# Shaping a nanobody against a Microbacteriaceae ATPase domain

The nanobody covers a surface where helices, with several nonpolar side chains, run beside the edge of a β-sheet bearing charged ones. This surface belongs to a histidine kinase/HSP90-like ATPase domain-containing protein from Microbacteriaceae.

Target sequence: MSTSSFEVEATVESLDVVQDHFARWWDGLGIDDPALRFKLETALAEIAANIVEHTRRTDREAGRRYTVDLDATGQELTAVLTDNGRPADVDLGAVTMADVHEESGRGLALAIAALDRLEHRHEHGRNVWTLVCER

Starting nanobody: EVQLVESGGGLVQPGGSLRLSCTTSTSNFSEYIMGWYRQAPGKQRELVASITPEDETNYADSMKGRFTISRDNARNTVFLEMNNLTTEDTAVYYCNAIHIGEGNNMRVYWGQGTQVTVSS

Here is the predicted structure of the unmutated complex.
Amino acid sequence: MSTSSFEVEATVESLDVVQDHFARWWDGLGIDDPALRFKLETALAEIAANIVEHTRRTDREAGRRYTVDLDATGQELTAVLTDNGRPADVDLGAVTMADVHEESGRGLALAIAALDRLEHRHEHGRNVWTLVCER
Amino acid sequence: EVQLVESGGGLVQPGGSLRLSCTTSTSNFSEYIMGWYRQAPGKQRELVASITPEDETNYADSMKGRFTISRDNARNTVFLEMNNLTTEDTAVYYCNAIHIGEGNNMRVYWGQGTQVTVSS
Repeated sequence: MSTSSFEVEATVESLDVVQDHFARWWDGLGIDDPALRFKLETALAEIAANIVEHTRRTDREAGRRYTVDLDATGQELTAVLTDNGRPADVDLGAVTMADVHEESGRGLALAIAALDRLEHRHEHGRNVWTLVCER
Repeated sequence: EVQLVESGGGLVQPGGSLRLSCTTSTSNFSEYIMGWYRQAPGKQRELVASITPEDETNYADSMKGRFTISRDNARNTVFLEMNNLTTEDTAVYYCNAIHIGEGNNMRVYWGQGTQVTVSS
């Protein structure tokens, strides 16, 4: 089983760091399935961007961080993003489909469409996003 | 745990119509955002239509005027009426349910899908 775990600041600058970690993890798996990579990579990028935007809007304290835990089994690929911010507002525009045509709501809609499972919970002072693609 | 069961798929000729149904196992169905997605072979899954607890509907641009989503909260069922079908509508159609509960907890549920084939 191949796992990767890392922590970054919730900033726009750190989005490239997340993408770099994902690419290294993916390459280490030896999976030849570009469509599967695209699904999880896209969803991860969209959720990470949502964390950054929510943190920027709601929390002016420096040093907010989130962790990304990547895991691959023979059955599933999983990404779990955990932050220590205030409870995330799920973008109701994206999930109510009122904003399907607007750029700002499109990211969560894309993640929902790409993933086999998606959950968000706020528990114990943390937001936890769970993203699953079935192999 | 919410289970979604789609029905109504099948083979239809171009220009034909089908009505899809999706029944859920939950007691709080009226709180869910219900939707239909589809996935053609080799394509990404795409939204077809959604309907909110307040009966607000949204459609992908290519579906407007041909497809209609509706819900029956008393029967825990969402419908997709599809008219004037073409071969480009051939896909597996998936029922989708999204619940946003207390604390903005979100859960997304999928059915197993029902095949729609448009062929002469």

Binding has not been measured; every structure and outcome here is a computed prediction. Numbering runs sequentially along each chain and follows no antibody scheme. Residues are the nanobody's unless marked as the target's. Each round is compared with the reference, the best design so far.

## Round 1: I98V and V108Y

Q: In CDR3, I98 and V108 both rest against target I112, and V108 pairs its backbone with target L118. Do I98V and V108Y together damage the interface?

A: Yes, predicted binding suffers greatly, and neither change is kept. No reliable pose emerges. Tyrosine may be too bulky, but its effect cannot be separated from that of shortening residue 98.

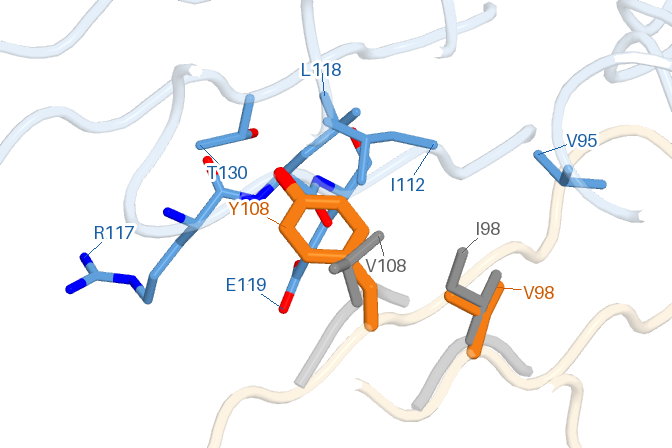
I98V and V108Y laid onto the earlier pose, with old side chains gray, new ones orange and target residues, including I112 and L118, blue. Only one of the repeated predictions is pictured each time, with dashes for its possible hydrogen bonds; the description keeps to bonds found in a majority of the models.

## Round 2: G101D

Q: G101 in CDR3 makes no lasting contact with the target. Is the G101D variant a weaker or stronger partner?

A: Stronger, the prediction suggests, and it becomes the reference. Aspartate makes no lasting contact either, so contacts do not explain the gain. Replacing flexible glycine might steady the loop.

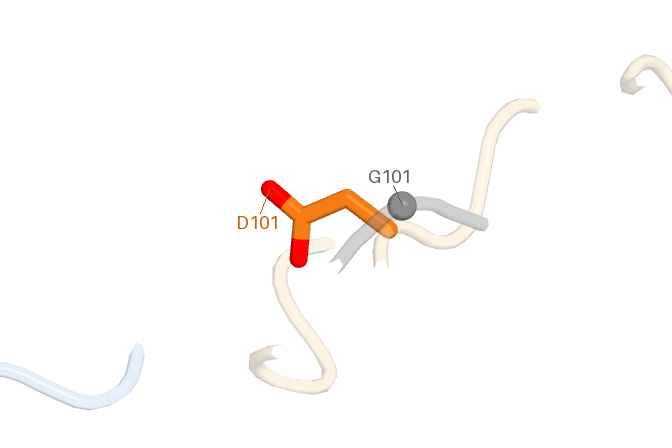
G101D, with no target residue near enough to draw.

## Round 3: V108I

Q: V108 lies against target I112 and L118, between helix and strand. Does the V108I variant hold on as well as before?

A: Yes, and it is predicted to hold even better, so V108I is kept. Isoleucine preserves those contacts and the backbone bond while also reaching target R117, probably filling the space more fully. Framework W110 gains contact with target D116 and a hydrogen bond to the target's L115 backbone, although R107 loses its salt bridge with target E119.

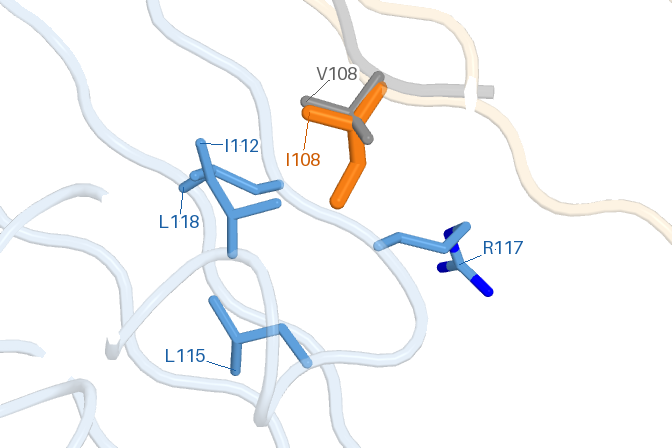
V108I beside target I112, L115, R117 and L118.

## Round 4: D55G

Q: D55 in CDR2 has no steady partner on the target. Is binding better after D55G, or not?

A: Not better; predicted binding is about unchanged, and the reference stays. Glycine also finds no partner, suggesting that this side chain contributes little.

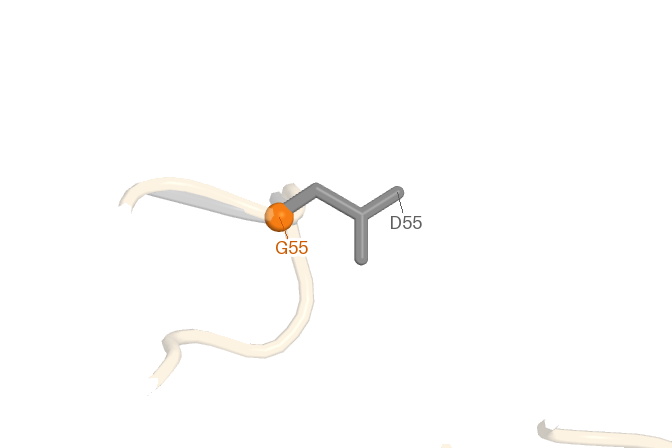
D55G, with no target residue close enough to show.

## Round 5: R107L

Q: R107 in CDR3 only grazes target L118 and E119. Does R107L harm the interface?

A: Yes, binding is expected to suffer badly, so arginine stays. Leucine settles against target E119, but I108 loses its contact with target R117 and its backbone bond to target L118. W110 also loses its hydrogen bond. A nonpolar residue may suit this charged strand poorly and disturb its neighbours.

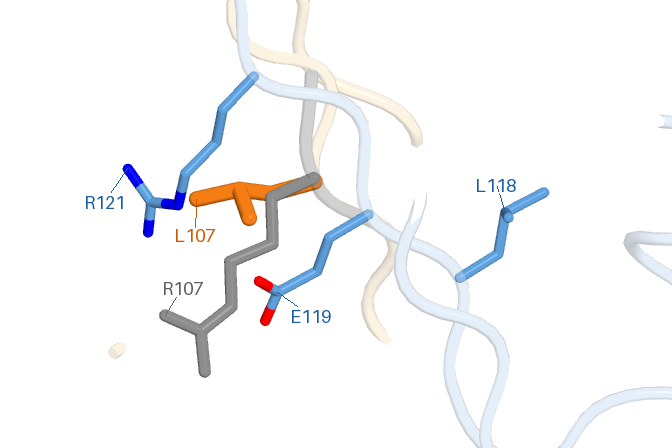
R107L near target L118, E119 and R121.

## Round 6: I108T

Q: I108 touches target I112, R117 and L118. Does I108T make a weaker or stronger partner?

A: Much weaker, by prediction, and the change is dropped. The variant has no dependable pose. Threonine is branched like isoleucine, but it is shorter and would probably put a hydroxyl among nonpolar groups.

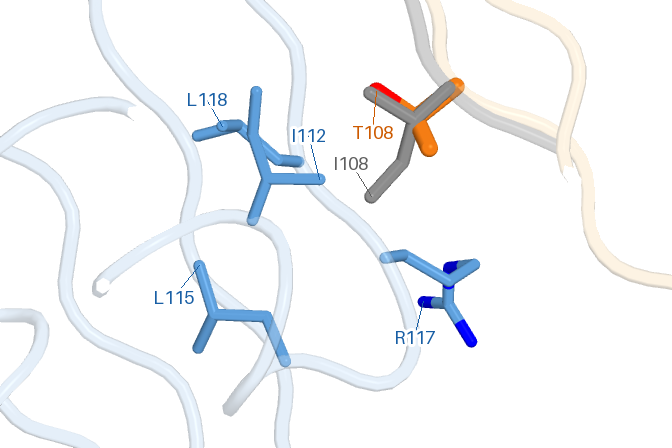
I108T laid onto the earlier pose, beside target I112, R117 and L118.

## Round 7: S50N and E54D

Q: In CDR2, S50 touches target T96 and hydrogen-bonds to its backbone, while E54 has no steady contact. With S50N and E54D, does the nanobody hold on as well?

A: Yes, its modelled hold improves, and both changes join the reference. N50 makes the same contacts as serine, and D54 makes no steady ones. Meanwhile I98 shifts from target V95 to target I112. That shift may help, but neither change can be credited alone.

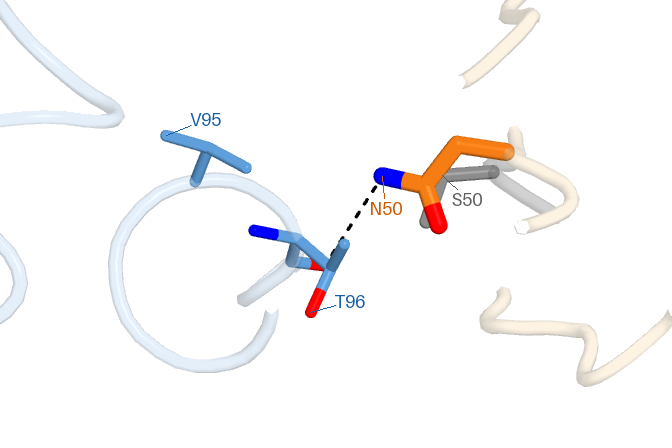
S50N beside target V95 and T96.

## Round 8: I108T on the updated reference

Q: With the CDR2 changes in place, I108 still meets target I112, R117 and L118. Is binding better after I108T, or not?

A: It is predicted to be far worse, and isoleucine stays. Again no trustworthy pose appears, so the CDR2 changes do not seem to compensate for a smaller, more polar residue here.

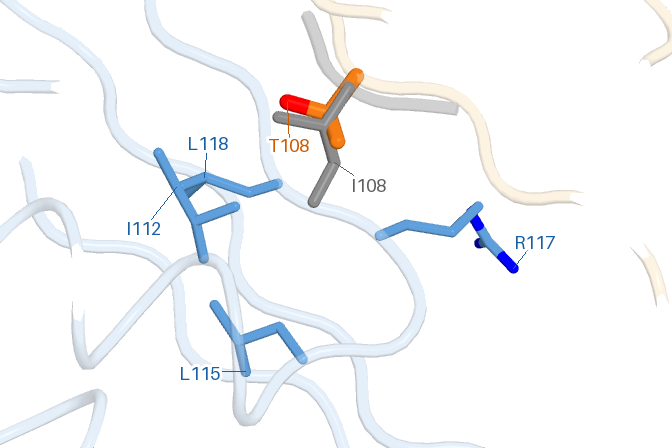
I108T overlaid on the reference pose, near target I112, R117 and L118.

## Round 9: I108R

Q: I108R puts a long, charged side chain where isoleucine contacts target I112, R117 and L118. Does it damage the interface?

A: Yes, computed binding suffers severely, and the reference stands. The nanobody adopts a different pose. R108 hydrogen-bonds to the backbones of target I112, A113 and L115, and both touches and pairs its backbone with target D116. The original nonpolar site probably cannot accommodate the charge.

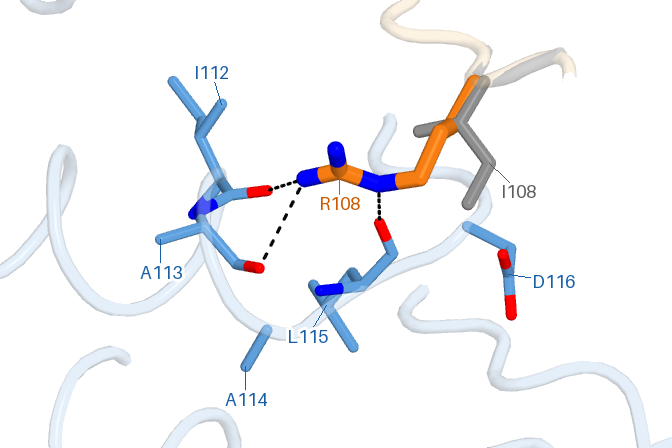
I108R with the old binder laid onto the new pose, near target I112, A113, L115 and D116.

## Round 10: I100R and N105D

Q: In CDR3, I100 rests on target V90 and V95, while N105 touches target R121 and hydrogen-bonds to the target's H122 backbone. Do I100R and N105D make a weaker or stronger partner?

A: Far weaker, the prediction indicates, so neither is kept. R100 trades both valines for target L92. D105 still touches target R121 but lacks the hydrogen bond, and N104 loses its bond to target H120. Lost packing, lost bonds or both could be responsible.

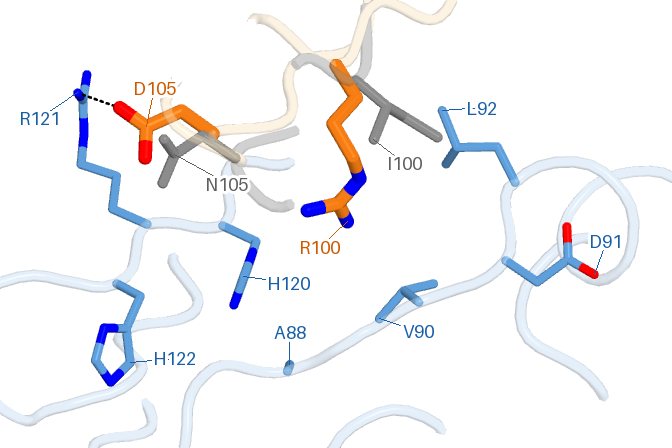
I100R and N105D among target residues including V90, L92, R121 and H122.

## Round 11: I100V and N105G

Q: I100V and N105G shrink the same two residues, which contact target V90, V95, R121 and H122. Does this variant hold on as well as before?

A: No, it is predicted to hold less well and is set aside. V100 retains only target V90, and G105 merely brushes target H120 and R121. N104 switches its bond from target H120 to H122, while N58 reaches target A98 and I98 reaches target V95. These gains apparently fail to replace what the larger side chains supply.

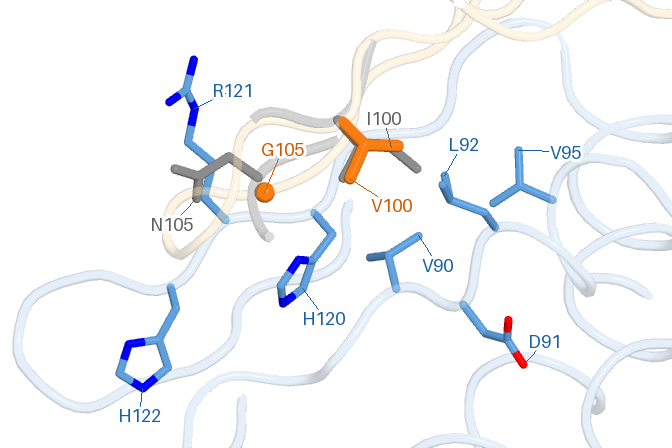
I100V and N105G with target residues including V90, V95, R121 and H122.

## Round 12: I108A

Q: I108A leaves just a methyl group where isoleucine spans target I112, R117 and L118. Is binding better, or not?

A: Modelled binding is far worse, and the change is discarded. No convincing pose is found. Alanine is nonpolar, so this position seems to need enough bulk as well.

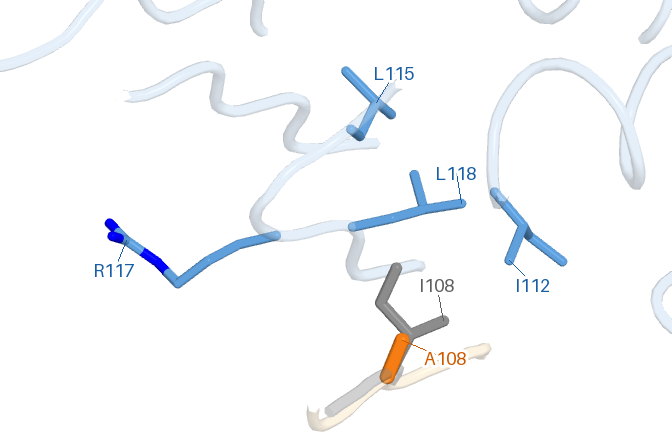
I108A laid onto the earlier pose, beside target I112, R117 and L118.

## Round 13: I108L

Q: I108L moves the branch point of the side chain that touches target I112, R117 and L118. Does that harm the interface?

A: No, predicted binding holds about level, and the reference keeps isoleucine. Leucine loses target R117 but retains the other two contacts and the backbone bond. Elsewhere, I33 reaches target V95 and I100 reaches target D91. Size and nonpolar character appear to matter more than exact branching.

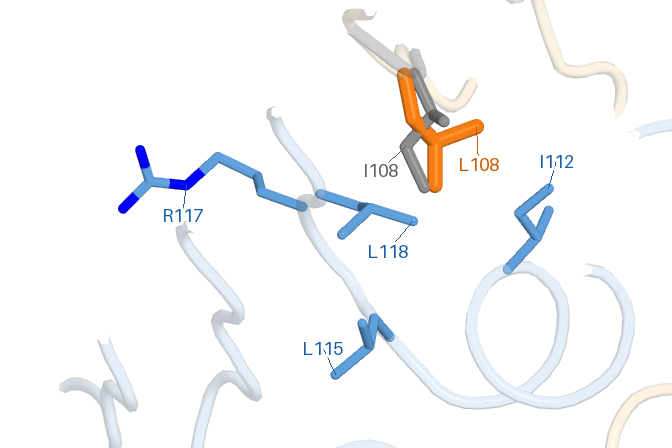
I108L beside target I112, L115, R117 and L118.

## Round 14: T52L and N105L

Q: T52 in CDR2 skims target T96, and N105 engages target R121 and H122. Is the variant with T52L and N105L a weaker or stronger partner?

A: Much weaker, as computed, so the reference stays. L52 has no steady contact. L105 lies against target E119 and R121, but its side chain cannot hydrogen-bond. N104 loses its bond to target H120 and I98 leaves target I112, while R107 gains a salt bridge to target E119 but sits near the like-charged target R121. The lost hydrogen bonds are a plausible cause, though T52L may contribute.

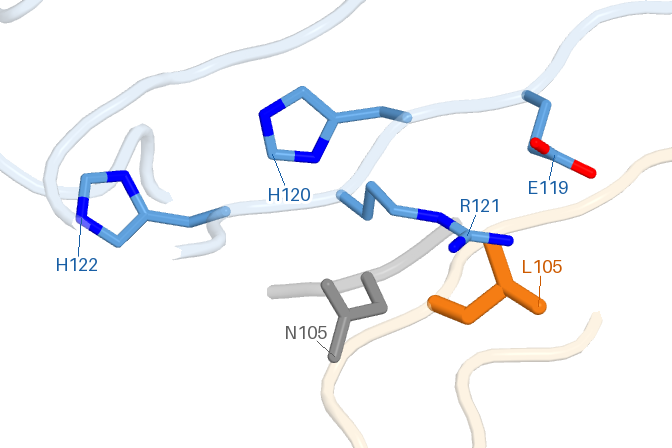
N105L beside target E119, H120, R121 and H122.

## Round 15: T52Y and R107I

Q: T52 lightly touches target T96, as R107 does target L118 and E119. After T52Y and R107I, does the nanobody hold on as well?

A: No, it is expected to hold far less well, and both changes are dropped. Y52 gains packing and hydrogen bonds with target L92 and T96, and I107 meets target E119. However, I98 loses target I112 and I108 loses target R117. The resemblance to R107L points toward the loss of arginine, without isolating it.

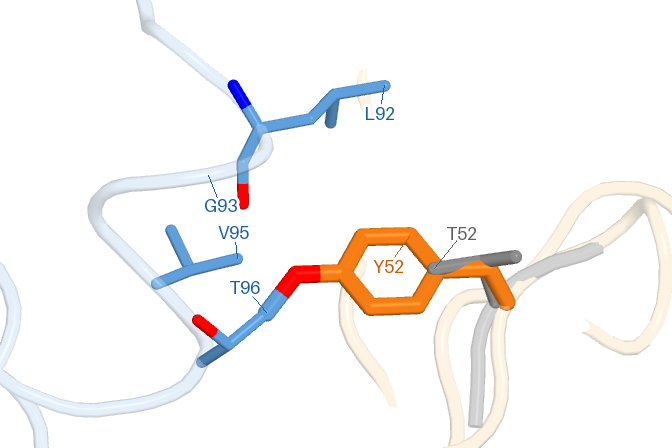
T52Y near target L92, G93, V95 and T96.

## Round 16: I33Y

Q: I33 in CDR1 leans on target L92. Is binding better after I33Y, or not?

A: It is worse in the prediction, so isoleucine stays. Tyrosine contacts target G93 and M97 instead. N50 and T52 also reach target M97 and I100 reaches target L92, but I98 leaves target I112. The larger ring may nudge the nanobody into a poorer fit.

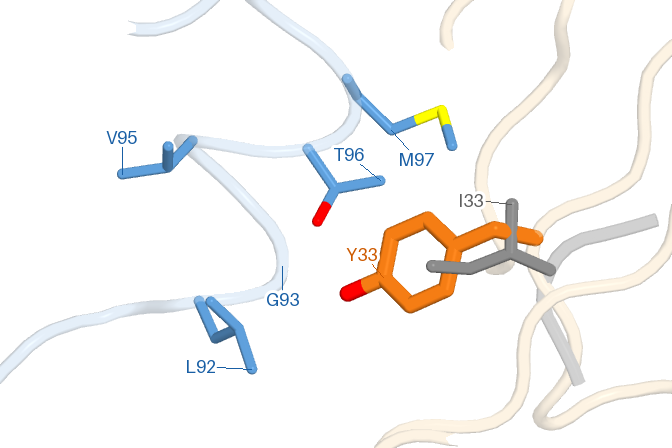
I33Y with target residues including L92, G93 and M97.

## Round 17: I98E

Q: I98 sits against I112 on a target helix. Does I98E damage the interface?

A: Yes, predicted binding falls steeply, and the change is not kept. Glutamate hardly reaches target L108 and I112, although framework Y37 picks up contact with the latter. Placing a charge beside these nonpolar residues is probably costly.

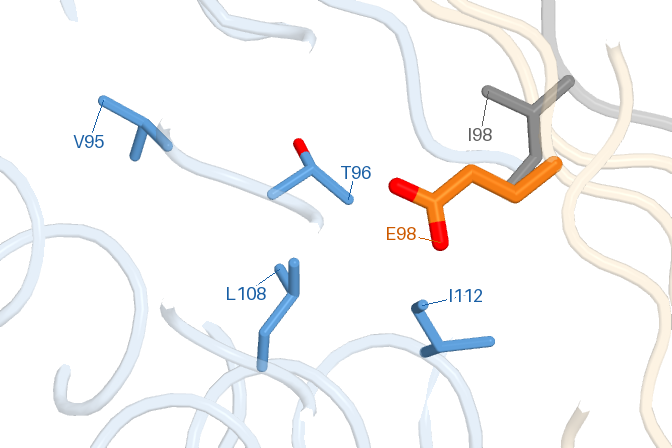
I98E near target V95, T96, L108 and I112.

## The design with S50N, E54D, G101D and V108I

The best design is the reference from round 7. Its interface is modelled with confidence, and it is predicted to bind far better than the starting nanobody.

Final sequence: EVQLVESGGGLVQPGGSLRLSCTTSTSNFSEYIMGWYRQAPGKQRELVANITPDDETNYADSMKGRFTISRDNARNTVFLEMNNLTTEDTAVYYCNAIHIDEGNNMRIYWGQGTQVTVSS

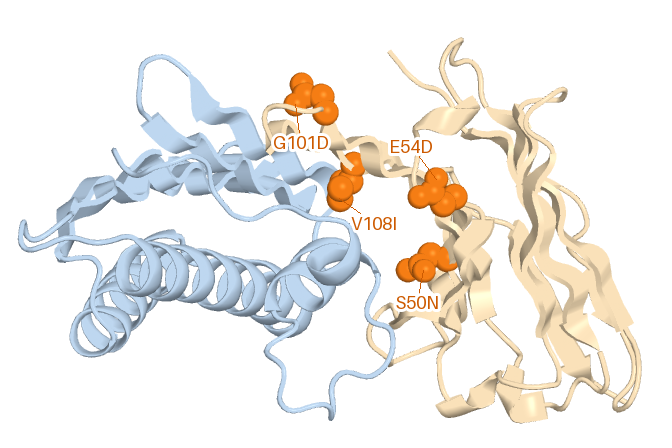
The whole final complex, with the target pale blue, the nanobody pale orange and the side chains from S50N, E54D, G101D and V108I as orange spheres.

## What this target wants from a binder

The predictions favor a CDR3 that pairs with the target's strand, through the backbones of M106 and I108 to target H120 and L118, and covers the adjacent nonpolar patch. Position 108 does best with isoleucine or leucine, with valine behind. Isoleucines at 33, 98 and 100 suit target L92, I112 and the V90/V95 pair, respectively.

Around this core, the favored design has asparagines at 50 and 105 that hydrogen-bond to the target's backbone, as do N104 and framework R45 and W110. Framework Y37 and Q44 rest on target A113 and F38. Arginine at 107 and aspartate at 101 are preferred despite making little or no direct contact.

The predictions argue against small, polar or charged residues at 108, glutamate at 98, tyrosine at 33 and a nonpolar replacement for R107. Replacing N105 also looks risky, though that evidence comes only from paired changes.